The site on this Spirochaetota 4a-hydroxytetrahydrobiopterin dehydratase posed a problem of mixed chemistry. Its helices and loops present methionine, phenylalanine, isoleucine and leucine side chains among lysines and acids, so an antibody Fv had to cover greasy surface without burying unpaired charges. Nothing was measured here: all structures and outcomes are computed predictions.

Target: MKENNLSTKTCKPCEGTEKPLGKIEVTNFFNSLEGWVLTNEETLLYREYKMKNFMEAIDFINMIAKIAEEQGHHPDLHLINYKFLKIELSTHTIGGLSQNDFIMAAKINEIL

Starting Fv: VH: QVQLQQSGPDVVRPGVSVKISCKGSGYTFTDYLMHWVKQSHAKSLEWIGVIDTDDGKTKYNQKFKGKAAITVDKSSSTAYLELARLTSEDSAIYYCASRKLFNAMQYWGQGTSVTVSS VL: DIVLTQSPATLSVTPGDSVSLSCRASQTILFMVHWYQQKSHESPRLLIKYADILESGIPSRFSGSGSGTDFTLSINSVETEDFGMYFCQQSYGKTWTFGAGTKLELK

In silico complex, binder last:
Amino acid sequence: MKENNLSTKTCKPCEGTEKPLGKIEVTNFFNSLEGWVLTNEETLLYREYKMKNFMEAIDFINMIAKIAEEQGHHPDLHLINYKFLKIELSTHTIGGLSQNDFIMAAKINEIL
Amino acid sequence: QVQLQQSGPDVVRPGVSVKISCKGSGYTFTDYLMHWVKQSHAKSLEWIGVIDTDDGKTKYNQKFKGKAAITVDKSSSTAYLELARLTSEDSAIYYCASRKLFNAMQYWGQGTSVTVSS
Amino acid sequence: DIVLTQSPATLSVTPGDSVSLSCRASQTILFMVHWYQQKSHESPRLLIKYADILESGIPSRFSGSGSGTDFTLSINSVETEDFGMYFCQQSYGKTWTFGAGTKLELK
Repeated sequence: MKENNLSTKTCKPCEGTEKPLGKIEVTNFFNSLEGWVLTNEETLLYREYKMKNFMEAIDFINMIAKIAEEQGHHPDLHLINYKFLKIELSTHTIGGLSQNDFIMAAKINEIL
Repeated sequence: QVQLQQSGPDVVRPGVSVKISCKGSGYTFTDYLMHWVKQSHAKSLEWIGVIDTDDGKTKYNQKFKGKAAITVDKSSSTAYLELARLTSEDSAIYYCASRKLFNAMQYWGQGTSVTVSS
Repeated sequence: DIVLTQSPATLSVTPGDSVSLSCRASQTILFMVHWYQQKSHESPRLLIKYADILESGIPSRFSGSGSGTDFTLSINSVETEDFGMYFCQQSYGKTWTFGAGTKLELK
């Protein structure tokens, strides 16, 4: 069985002329991605985590932050009610999803 | 002082099962994940799996599915590794190791030697 | 599974020497590598976590570096108590794996 191995790929800078991924590409990447939700007409990818406590959530955020800085692609992080973390991925400059969004989601899946 | 105390060595015949215990003390047991690691005579280290001591959920190295079962008794702060249908390839030292989520394996038990002898 | 290749297999040194031990991953593991020391007849001991973070209580002569696939454990001015086995371990993949180890021994 072939897997696309998103978590081993490296995010690439967006040159400003890129277009959002098409439906086939989104479906292919999303089908290999556990635990995420595709919404906003396939322009947003999110996942929610219930952590045990506040410090566990902060530690997770710091791990995500390190990955995001190394990859040059950053999620939106929403920590509410001290232990509920929502992670959102999109590529704002193109108004939709890029491969980078799926690469980041896959990498985040590997650290938990 | 944090301590992981493992059960003593076992010498067993092929085909039987053994159950190794690992009792944690000096820390809040349910705040830490418990891993099991095999060290064979070639000194190679193999990760067997992990249990979340709070909710009992496990993950296994696929190589050990059907061979190893990891359980926990929260009331006694003890984790267990059960090895089934033993063969000579299962002869090794088995370690428990605990860690918090987003940390490495910080605390290690003393190891339990299992010898499978015909 | 992610393969970790440690080199050299054996490193013979005199106390006071500075040394570097290599760990190479078969695919990127980002910074998700940890280093353990195991002396004869002892359990492994955590030295470095997440490539470059020194574990509390470990002497500052130990340090780690690297990212991606190539990682290094450095010991500045080896002491006699440092002889033993050194293992790298990755926690990025689905199955956690160890390198085969580097033996640090007296020349």

Numbering is sequential along each chain, not by an antibody scheme. Binder residues are marked heavy or light, and unmarked residues are the target's. At the start, CDR-H3 lay against the region around F60 and L112, CDR-L1 crossed the helix bearing M63 and I67, and heavy D52 formed a salt bridge with K52. Each variant was compared with its parent, the best design up to that point.

## Heavy L101->I

Heavy L101, in CDR-H3, rested against E56 and L112. The edit to isoleucine was predicted to weaken binding greatly. No reliable pose emerged, so contacts cannot explain the loss, though branching near the backbone may have strained the loop.

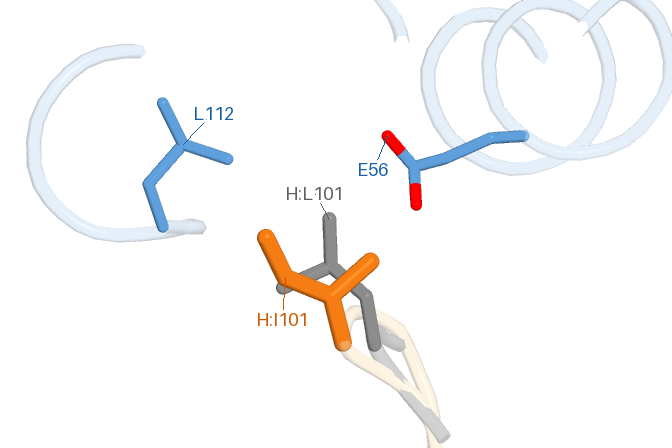
Heavy L101->I near E56 and L112, with the old side chain gray, the new one orange and target residues blue. Here and below, any dashes link polar atoms that lie close in one sampled model; the text goes by what most predictions agree on, which may be fewer bonds.

## Light L30->M

Light L30, in CDR-L1, touched I67. With methionine there, the variant was predicted to associate more readily, and it became the parent. The methionine lay against K107, while light D52 gained a salt bridge with K66. A longer, flexible side chain probably suited the lysine's hydrocarbon stem.

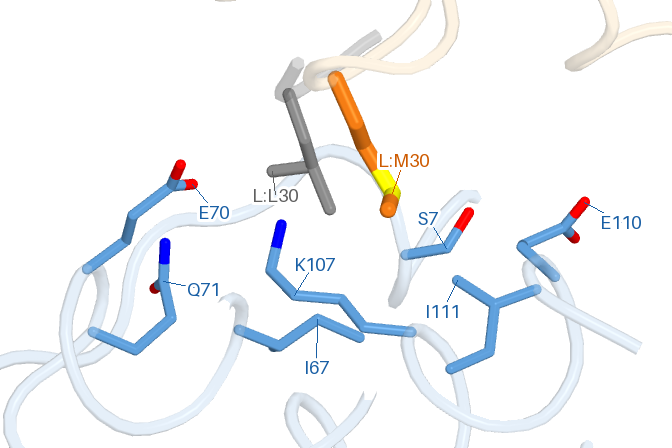
Light L30->M among I67, K107, E110 and I111.

## Heavy N103->S + light M30->L

Heavy N103, in CDR-H3, had no lasting target contact, and light M30 touched K107. With serine and leucine in their places, the modelled complex held less tightly than the parent. Leucine still reached K107, so the contacts offer no clear explanation.

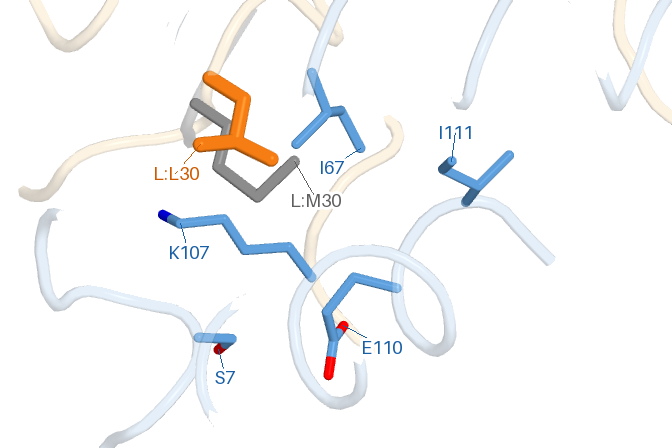
Light M30->L beside I67, K107 and E110.

## Heavy F102->Y

Heavy F102, in CDR-H3, nestled among M51, E56, D59, F60, M63 and L112. With tyrosine, predicted binding fell far below the parent's. The Fv could not be placed with confidence, perhaps because this parent did not accommodate the added hydroxyl.

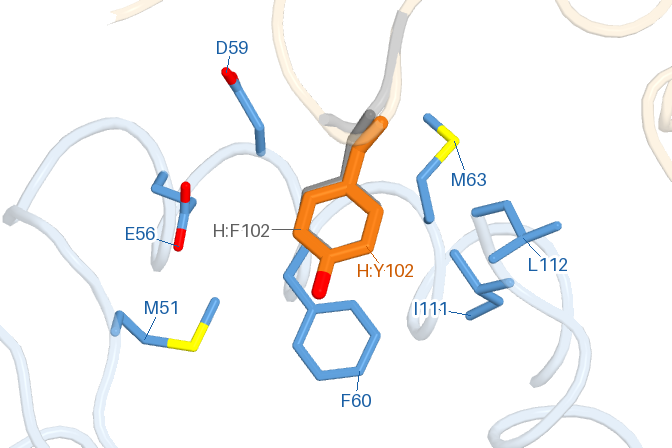
Heavy F102->Y among M51, D59, F60, M63 and L112.

## Heavy D54->Y + light F31->W

Heavy D54, in CDR-H2, grazed K52, while light F31, in CDR-L1, covered K66, I67 and E70. The pair of edits was computed to be strongly affinity-reducing, and left no dependable pose. Lost charge near K52 or the bulk of either new ring could have been responsible.

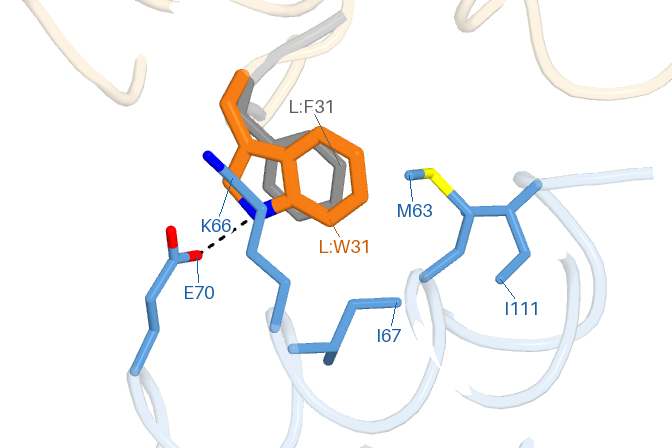
Light F31->W beside K66, I67 and E70.

## Heavy L101->K

Lysine replaced heavy L101 next to E56 and L112. The edit had essentially no predicted effect on binding and was not kept. Lysine retained only E56, while heavy F102 lost M63 but gained I111 and a backbone hydrogen bond with L112. These changes may have cancelled out.

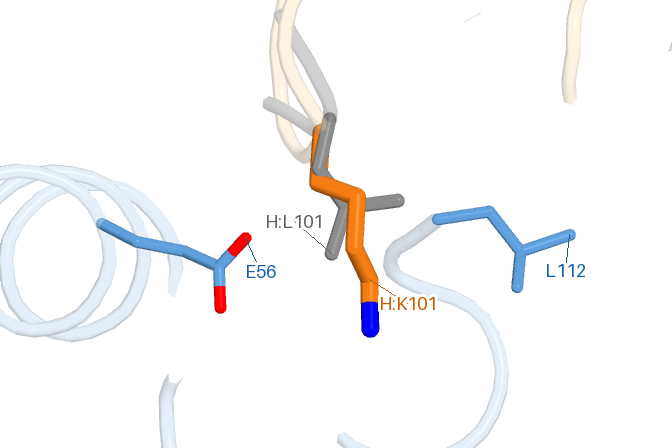
Heavy L101->K beside E56 and L112.

## Heavy L101->M + light M30->R

Heavy L101 leaned on E56 and L112, and light M30 on K107. The variant carrying methionine and arginine was predicted to associate far less readily, with no credible pose. Repulsion between arginine and K107 is plausible, but neither edit was tried alone.

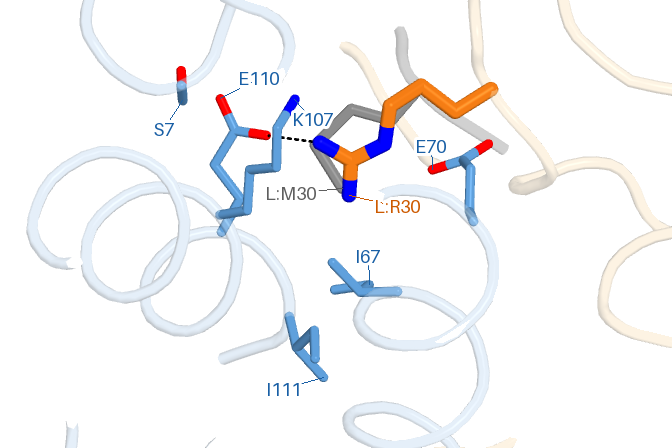
Light M30->R near I67, K107 and E110.

## Light F31->P

Proline replaced the light F31 ring that lay across K66, I67 and E70. The complex was predicted to be much looser, and its geometry was uncertain. Proline removes a broad packing surface and restricts the backbone, either of which could have unsettled CDR-L1.

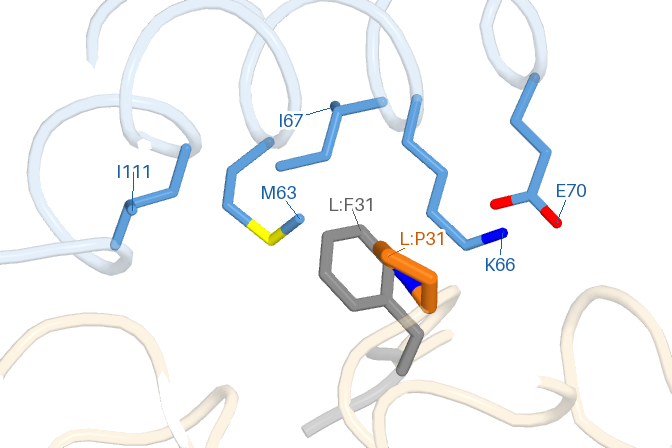
Light F31->P facing K66, I67 and E70.

## Light T28->V

Light T28, in CDR-L1, sat against T8. Valine raised predicted binding and was carried forward. It kept T8, and light M30 now reached I67 as well. Trading a hydroxyl for a methyl preserves shape, and the greasier surface may have helped seat the loop.

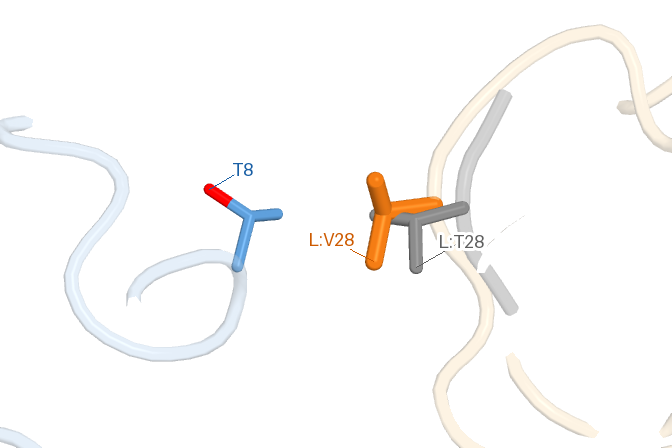
Light T28->V next to T8.

## Heavy F102->Y + light M32->L

Heavy F102 occupied the patch around M51, F60 and M63, and light M32, in CDR-L1, touched I111. Together the edits were computed to be affinity-enhancing, and both entered the parent.

Tyrosine exchanged M63 for I111 and made a backbone-to-backbone hydrogen bond with L112, whose backbone also bonded to heavy R99. Light L32 met E110, and light F31 let go of E70. Since tyrosine alone had fared badly, it probably needed light L32, the recently acquired light V28, or both.

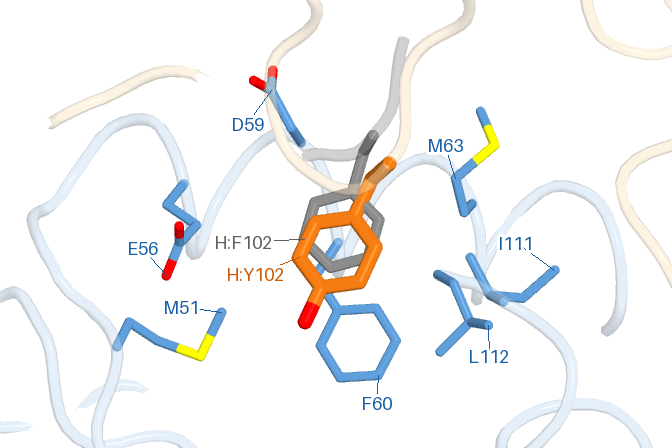
Heavy F102->Y among M51, F60, M63, I111 and L112.

## Light M30->L

Light M30 now spanned I67, K107 and E110. Restoring leucine was predicted to weaken binding sharply. Only the K107 contact survived, suggesting that the shorter, branched side chain could not bridge the two helices as methionine did.

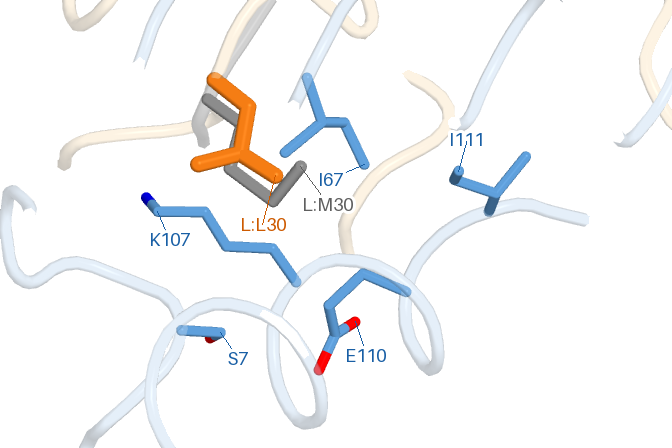
Light M30->L among I67, K107 and E110.

## Heavy Y102->L

Heavy Y102 contacted M51, E56, D59, F60, I111 and L112. The leucine variant was expected to associate less readily than the parent. Leucine kept D59, F60 and L112, but heavy R99 lost its hydrogen bond to L112. A smaller hydrophobe apparently filled only part of the ring's space.

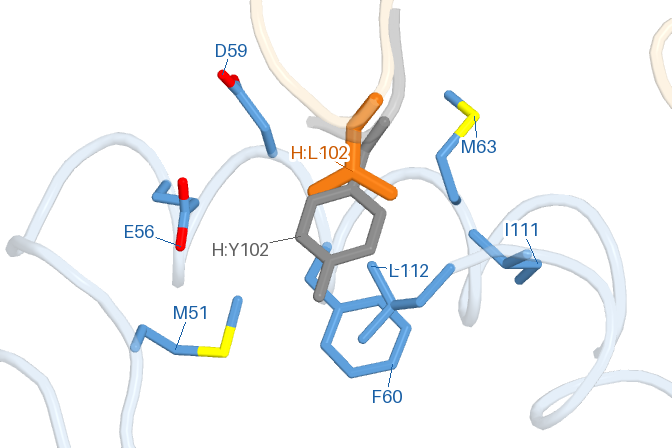
Heavy Y102->L near M51, D59, F60 and L112.

## Heavy Y102->V

Valine next replaced heavy Y102 in the same patch around F60 and L112. The modelled complex held far less tightly, with no trustworthy pose. Valine was probably too short to preserve even leucine's partial packing.

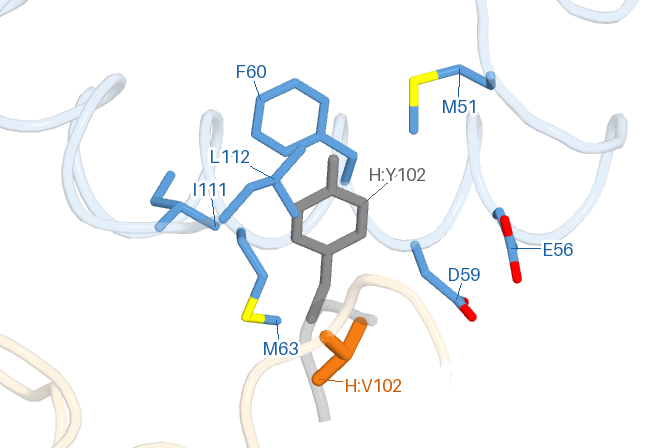
Heavy Y102->V near M51, F60, I111 and L112.

## Heavy Y102->R

Heavy Y102 touched the acids E56 and D59 as well as its nonpolar neighbours. With arginine, predicted binding dropped steeply. The new residue kept the L112 backbone bond but lay against F60, M63 and I111, pairing with neither acid, and heavy D54 lost a salt bridge with K52. Placing a charge on greasy surface was the likely cost.

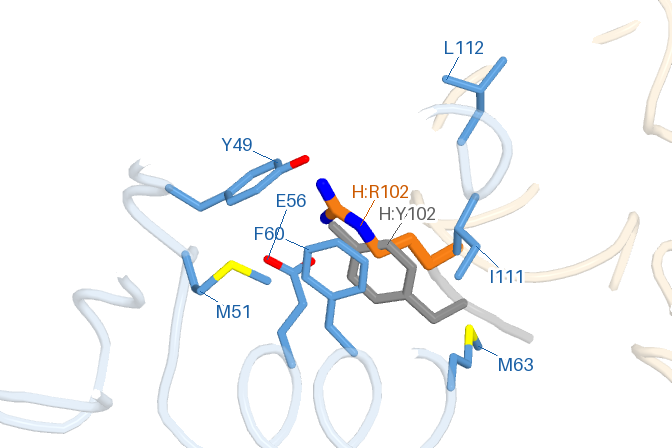
Heavy Y102->R among E56, F60, M63, I111 and L112.

## Heavy D31->K

Heavy D31, in CDR-H1, only brushed K52 and N53. Reversing its charge was computed to be strongly affinity-reducing. No convincing pose remained, but repulsion from K52 would explain how so marginal a contact could matter.

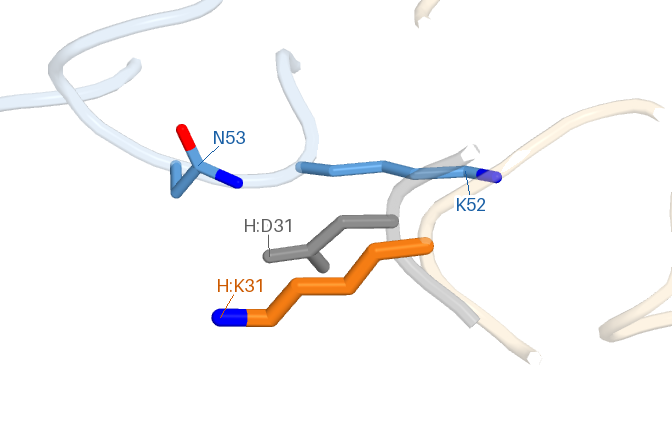
Heavy D31->K beside K52 and N53.

## Heavy L101->K beside heavy Y102

In this parent, heavy L101 touched only E56. Lysine was now predicted to improve binding, and it was kept. It too lay against E56, without a salt bridge, so contacts do not explain the gain. It may have offered general attraction to nearby acids, this time with no L112 contact to sacrifice.

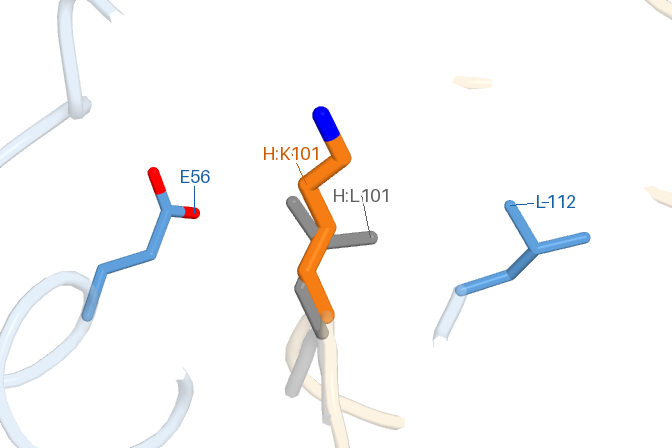
Heavy L101->K next to E56 and L112.

## Light Y92->F

Light Y92, in CDR-L3, hydrogen-bonded to S7 and rested on E110. The phenylalanine variant was predicted to associate about as readily as the parent, which was retained. The ring touched S7, T8 and E110, so added packing may have offset the lost hydrogen bond.

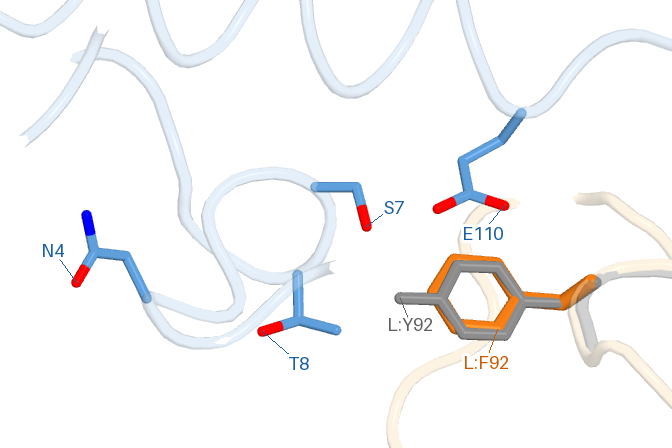
Light Y92->F near S7, T8 and E110.

## The resulting design

The best design carried heavy L101->K + heavy F102->Y + light T28->V + light L30->M + light M32->L. It was predicted to bind far better than the starting Fv, with a confidently modelled interface.

Final Fv: VH: QVQLQQSGPDVVRPGVSVKISCKGSGYTFTDYLMHWVKQSHAKSLEWIGVIDTDDGKTKYNQKFKGKAAITVDKSSSTAYLELARLTSEDSAIYYCASRKKYNAMQYWGQGTSVTVSS VL: DIVLTQSPATLSVTPGDSVSLSCRASQVIMFLVHWYQQKSHESPRLLIKYADILESGIPSRFSGSGSGTDFTLSINSVETEDFGMYFCQQSYGKTWTFGAGTKLELK

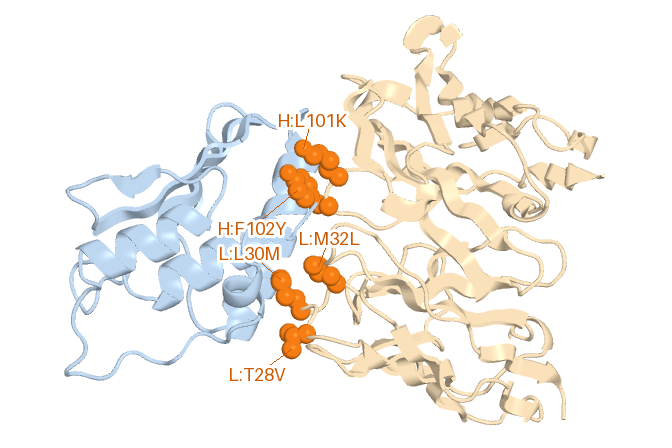
The final complex, with the target pale blue, the binder pale orange and side chains that differ from the start as orange spheres.

## What this target wants

The predictions favored an aromatic ring at heavy 102, covering M51, F60, I111 and L112. Tyrosine served once light V28 and light L32 were present, whereas leucine and especially valine or arginine fell short. Next door, at heavy 101, lysine beside E56 helped only in the later background, and isoleucine was poor in the starting one.

In CDR-L1, they favored valine at light 28 against T8, flexible methionine at light 30 spanning I67, K107 and E110, and phenylalanine at light 31 over K66 and I67. Light 92 accepted either tyrosine or phenylalanine.

Around this core, the preferred models kept acids facing the target's lysines, with heavy D31 and heavy D54 near K52 and light D52 at K66, while heavy R99 held the L112 backbone. The predictions argued against positive charge near K52 or in the greasy patch, leucine at light 30, and proline at light 31. They also favored retrying an edit after its neighbours had changed.